Q: How does a nanobody grip a patch where greasy side chains lie among charges and exposed backbone? The target is a PilZ domain-containing protein from Qipengyuania.

Target sequence: MTLQQRTFDRAASNLVIDCIVLRRRERAILCDISASGCRMELFDGFVQLGSTIIFELDERLAFAGEVVWTRGGEAGVQFTKPLPASIMTALEM

Starting nanobody: DVQLQESGGGLVQAGGSLRLSCAASGSISSFELMGWWRQAPGKEREFVARIINNGRIYLADSVKGRFTISIDSAENTLALQMNRLKPEDTAVYYCFAYRGRNYWGQGTQVTVSS

Computed backbone of the complex, before any changes:
């Protein structure tokens, strides 16, 4: 396994993260995370197509994305900018 | 200190079924999120299914329609019902649970023969 094929997916797909949706603080579960996007689900409620979501990490690092599809209780998010290496590293937490 | 223990793995013919169980050392209803991952030989780990404390379920596309995740309150276990198994489902299956932090089981082998 190369250094770039880390076990990141294990921790990241169980990632419970705070986010801001329509000025409300929510908790989300992220999976299938890449530098350009992710799949997500809120613990409570749903997001709507076109919504902006701000994800907050433990270190107060944040990144944002837009909901580009919804299906049942899950949503696909395209990040506003590709995630920088620092955020990708933090997501391995 | 939470301990998770998987059971129910084994050898099964393609098209068959298996039911995996994951026992927790405390009340299973206390977890906010539980689920299953798997890892086939020589491959990266793959998400399989999760259930959150409000009962909502998410399944990986590769297992939708074939696998069902549930909590068995009487047995205090998380279950994964696997139907119409394919050789591609061969893997070690890991239980996970979240309550303030992630907890992992040690895994159970599932082998699907053609």
């Amino acid at each position: 396994m190369t250094l770039q094929q880390r076990t990141f997916d294990r921790a990241a797909s169980n990632l419970v993260i705070d986010c801001i949706v329509l000025r409300r603080r929510e908790r989300a579960i992220l999976c299938d995370i890449s530098a350009s996007g992710c799949r997500m689900e809120l613990f409570d409620g749903f997001v709507q197509l076109g919504s902006t979501i701000i994800f907050e990490l433990d270190e107060r690092l944040a990144f944002a994305g837009e909901v580009v599809w919804t299906r049942g209780g899950e949503a696909g998010v395209q990040f506003t900018k590709p995630l920088p290496a620092s955020i990708m590293t933090a997501l391995e937490m | 200190d939470v301990q998770l223990q998987e059971s129910g793995g084994g050898l099964v013919q393609a098209g068959g079924s298996l039911r995996l169980s994951c026992a927790a050392s405390g009340s299973i209803s206390s977890f906010e999120l539980m689920g299953w991952w798997r890892q086939a030989p020589g491959k990266e780990r793959e998400f399989v299914a999760r259930i959150i404390n409000n009962g909502r379920i998410y399944l990986a596309d590769s297992v939708k329609g074939r696998f069902t995740i549930s909590i068995d309150s009487a047995e205090n276990t998380l279950a994964l019902q696997m139907n119409r198994l394919k050789p591609e489902d061969t893997a070690v299956y890991y239980c996970f649970a979240y309550r303030g932090r992630n907890y992992w089981g040690q895994g159970t082998q599932v082998t699907v023969s053609s």

A: It has to cover the nonpolar groups while finding partners for the polar ones it shields from water. Here the target's V16, I29 and F43 sit near its N14, R27 and E41. All structures and outcomes that follow are model predictions, untested by experiment. Numbering runs sequentially along each chain, not by an antibody scheme, and each candidate is compared with the reference, the best design so far.

Q: What does F96E, in the binder's CDR3, do?

A: The calculation strongly favors it, and it becomes the reference. F96 only rested against the target's N14, whereas E96 also hydrogen-bonds to its side chain and backbone, probably suiting this polar spot better. The pose shifts too: the binder's L33 and R50 reach N14, while W37 loses its hydrogen bond there.

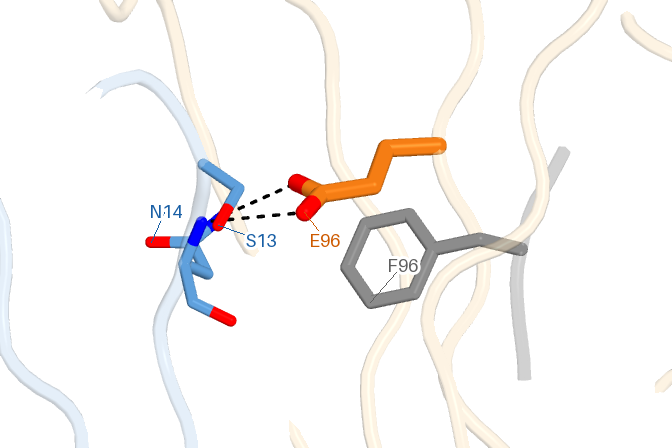
F96E beside target S13 and N14, with the old side chain gray, the new one orange and target residues blue. The close-ups each come from a single predicted structure, whose polar contacts are dashed; some don't hold up in repeat predictions, and the text doesn't count them.

Q: And R56K, in CDR2?

A: It is disfavored. Lysine keeps the salt bridge to the target's E41 and the backbone bond to L42, but trades the one to F43 for G45. Charge alone seems insufficient; arginine's broad, flat tip may fit this stretch better.

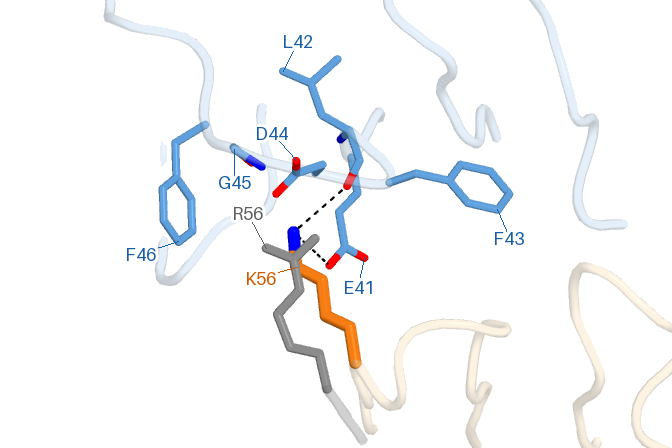
R56K with target E41 and the stretch from L42 to F46.

Q: What about E32Q/R50L/I52F, spanning CDR1 and CDR2?

A: The calculation strongly disfavors the set, and yields no reliable pose. The changes remove the charges with which binder E32 and R50 paired with target R27 and E41, and enlarge the side chain against F43. Their effects cannot be separated here.

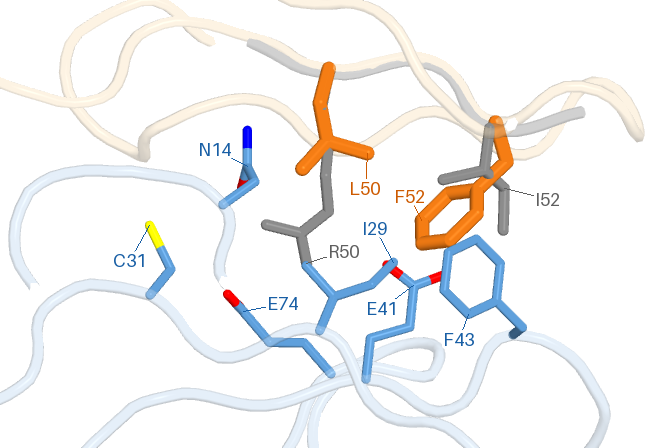
R50L and I52F laid onto the reference pose, near target N14, I29, E41 and F43.

Q: How does E96I fare?

A: It is strongly disfavored, and the binder's placement becomes uncertain. Isoleucine has no side-chain atoms that can hydrogen-bond to the target's N14, which likely matters.

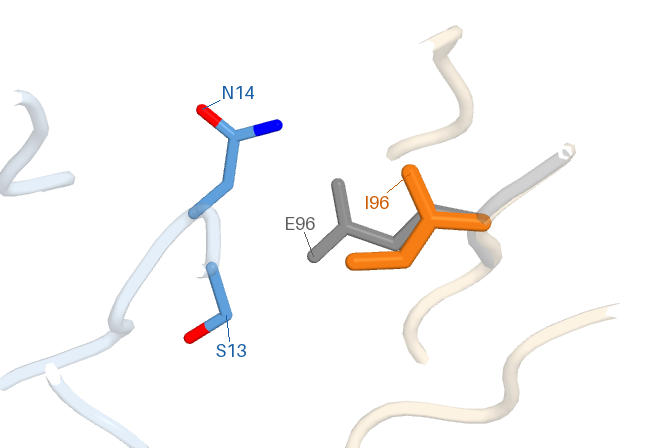
E96I laid onto the reference pose beside target S13 and N14.

Q: What happens with N54D, in CDR2?

A: This is strongly disfavored, with no dependable pose. N54 hydrogen-bonded to the backbone of target F43. Aspartate cannot donate such a bond and brings negative charge near the target's D44; either might be responsible.

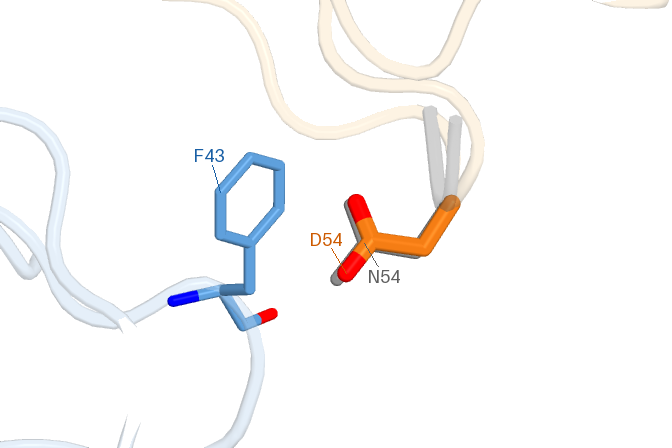
N54D laid onto the reference pose beside target F43.

Q: And R50S/N54L/R101M together?

A: The calculation strongly disfavors them and cannot place the binder with confidence. Binder R50 loses the side chain that reached target N14, I29 and E41, and N54 its bonding amide. R101, in CDR3, had no consistent contact. This candidate cannot single out a cause.

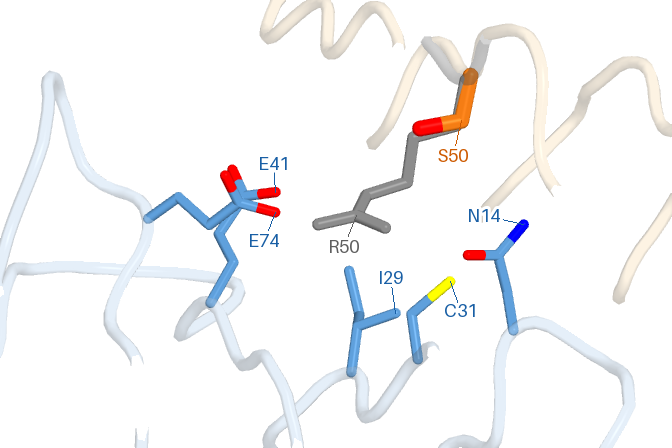
R50S laid onto the reference pose, near target N14, I29 and E41.

Q: What does Y58L, in CDR2, bring?

A: It is favored, and joins E96 in the reference. Leucine lies against the target's E74 as tyrosine did, so the ring appears dispensable. The binder's F47 loses touch with target C31, and the contacts do not explain the gain.

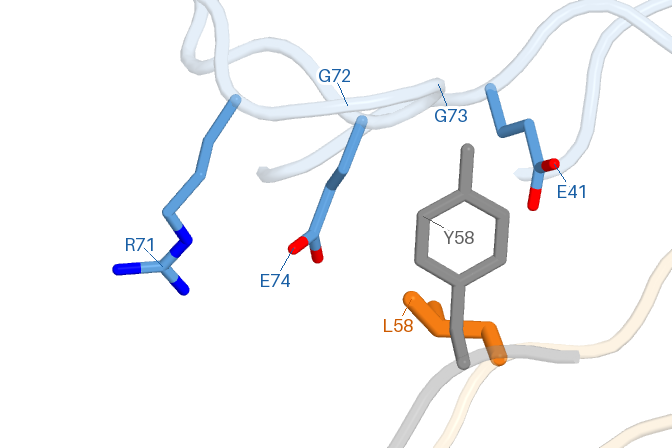
Y58L with target E41 and residues R71 to E74.

Q: What about L33I, in CDR1?

A: The calculation is indifferent, so L33 stays. Isoleucine keeps the contacts with target N14 and I29 and adds F43. Either shape of this nonpolar side chain seems to fit.

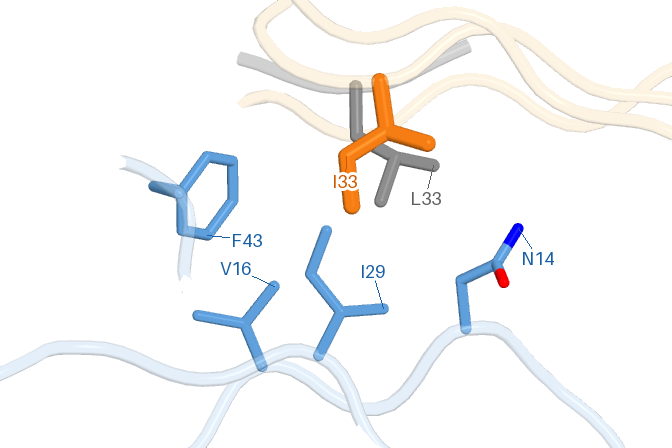
L33I among target N14, V16, I29 and F43.

Q: And L33H?

A: Histidine is strongly disfavored. It still touches target N14 and I29, and even bonds to the N14 backbone, but the pose moves and the binder's framework residues W37 and R45 lose hold of target A12. A rigid polar ring may sit poorly where leucine fitted.

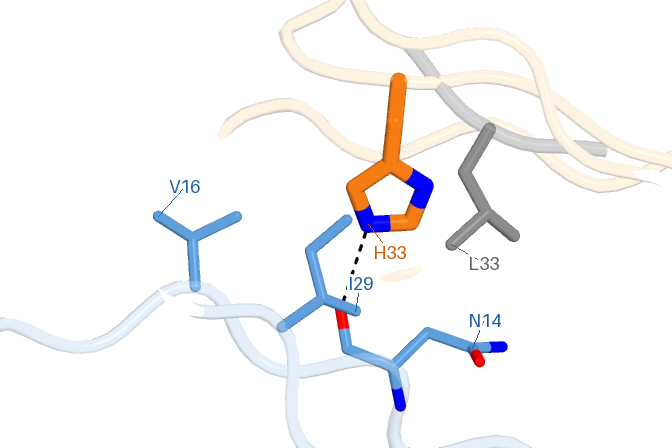
L33H among target N14, V16 and I29.

Q: How does N54L do alone?

A: It is neither favored nor disfavored, and N54 stays. Leucine gives up the backbone bond and only grazes target F43. That bond therefore looks optional, which points to charge as the likelier trouble with N54D.

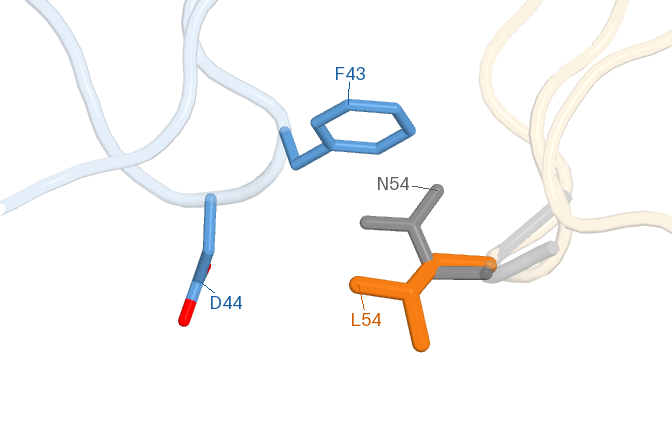
N54L beside target F43 and D44.

Q: And R50S alone?

A: The calculation strongly disfavors it, leaving no trustworthy pose. Arginine hydrogen-bonded to target N14, lay along I29 and formed a salt bridge with E41; serine is short and uncharged. Losing R50 could be enough to account for both earlier combinations that replaced it.

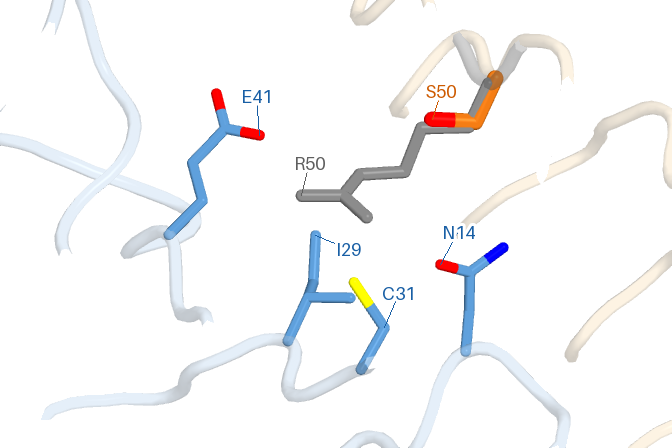
R50S laid onto the reference pose, with target N14, I29, C31 and E41.

Q: What does Y98G, in CDR3, do?

A: It is disfavored. The tyrosine covered the target's V16, and glycine makes no lasting contact. Binder E32 now touches target F43, but that apparently does not make up for uncovering the valine.

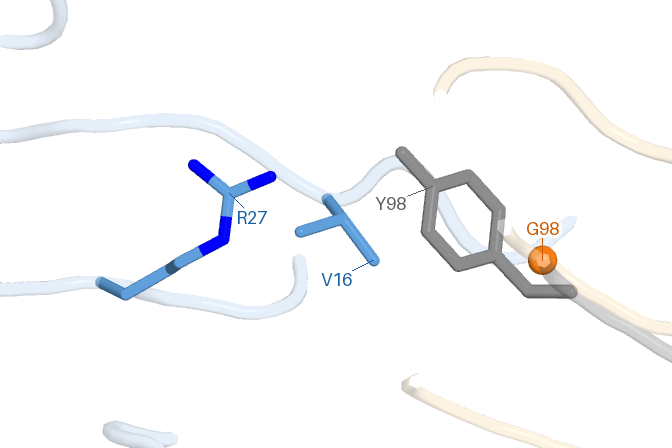
Y98G near target V16 and R27.

Q: What about E32N, in CDR1?

A: The calculation disfavors this change. Glutamate formed a salt bridge with the target's R27, while the shorter, neutral asparagine leans on F43 instead. The charge pair seems the more useful contact.

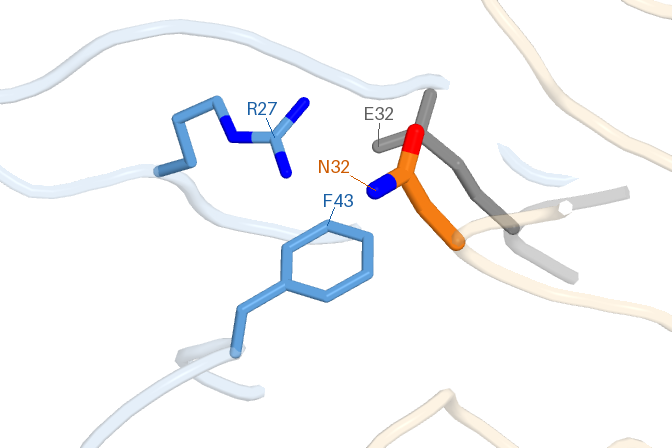
E32N with target R27 and F43.

Q: How does E96K fare?

A: Reversing the charge is strongly disfavored. Lysine still bonds to the backbone of target N14 but no longer to its side chain. The pose shifts, pulling binder W37 and R45 off target A12, and R50 off I29. A long polar side chain is evidently not enough.

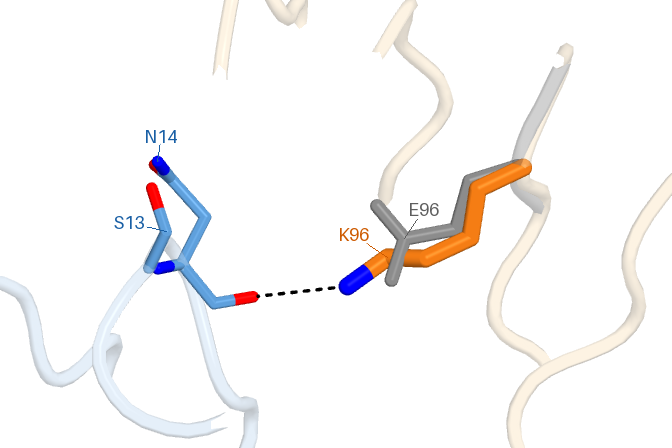
E96K beside target S13 and N14, with the reference binder laid onto the new pose.

Q: And E96Y?

A: Tyrosine is strongly disfavored, and no clear pose emerges. Its hydroxyl can hydrogen-bond, but sits on a bulky, rigid ring. Taken with phenylalanine, isoleucine and lysine, this suggests that the target's N14 suits a slim, flexible acceptor such as glutamate.

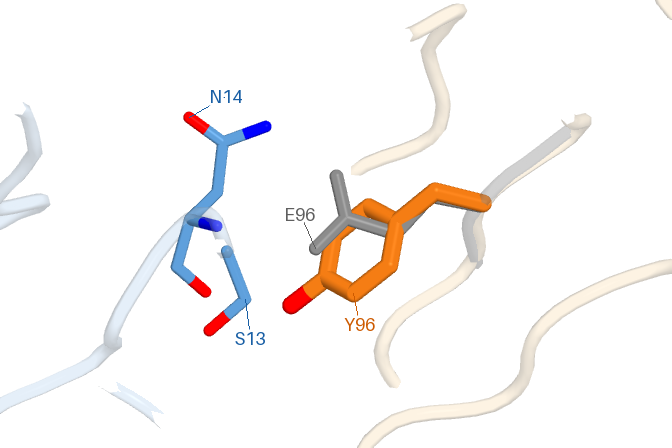
E96Y laid onto the reference pose beside target S13 and N14.

Q: What comes of L33I/I52R/L58T?

A: The calculation favors the combination, and it becomes the reference. Binder I52 only touched target F43. R52 lies against both I29 and F43, forms a salt bridge with E41, and bonds to the backbone of L42 and F43, where binder R56 and N54 lose bonds. T58 keeps the contact with target E74 and hydrogen-bonds to E41, while I33 adds contact with F43. Since L33I alone was neutral, the gain plausibly involves R52 or T58, but neither is isolated.

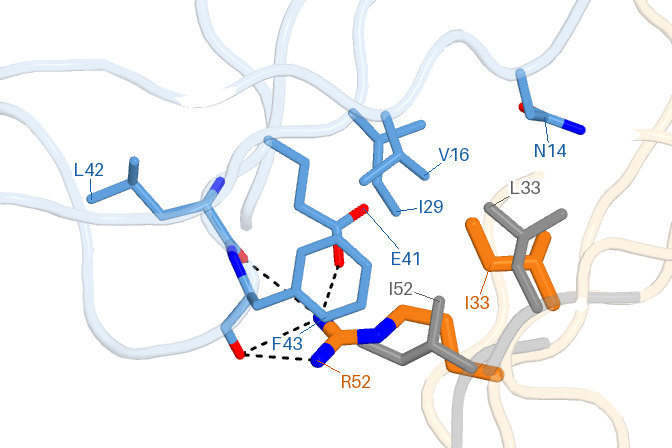
I52R and L33I among target N14, I29, E41, L42 and F43.

Q: What does I33T do?

A: It is strongly disfavored. Isoleucine fitted against target N14, I29 and F43, whereas threonine merely brushes N14. Contacts from binder W37, E96 and W104 also fall away. Threonine branches like isoleucine but is smaller and polar, so nonpolar bulk is probably what counts here.

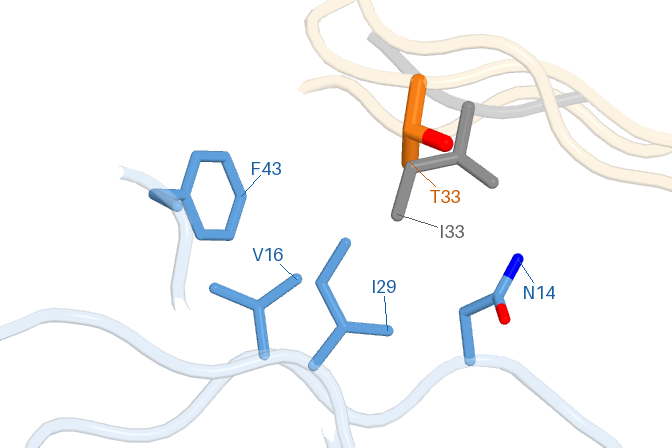
I33T among target N14, V16, I29 and F43.

Q: Which design is best overall?

A: The one carrying L33I/I52R/Y58T/F96E. The calculation strongly favors it over the start and predicts its interface with confidence.

Final nanobody: DVQLQESGGGLVQAGGSLRLSCAASGSISSFEIMGWWRQAPGKEREFVARIRNNGRITLADSVKGRFTISIDSAENTLALQMNRLKPEDTAVYYCEAYRGRNYWGQGTQVTVSS

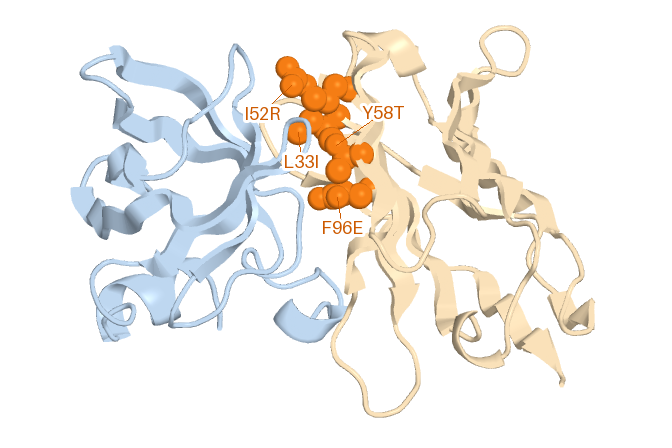
The whole final complex, with the target pale blue, the binder pale orange and side chains that differ from the start as orange spheres.

Q: What does this target want from a binder?

A: The predictions favor glutamate at binder position 96, bonding to the side chain and backbone of target N14, and arginine at 50, spanning N14, I29 and E41. They prefer arginine to lysine at 56, and favor R52 and T58 around E41, though only as part of a combination. Binder position 33 is best filled by leucine or isoleucine against target I29, with Y98 covering V16 and E32 pairing with R27. Framework residues W37, R45 and W104 lie along the target's F8 to N14 stretch, but their importance is untested.

The predictions argue against hydrophobic, aromatic or positive residues at binder position 96, histidine or threonine at 33, and aspartate at 54, where leucine is tolerated. They also disfavor giving up R50, Y98 or E32 for the smaller side chains tried.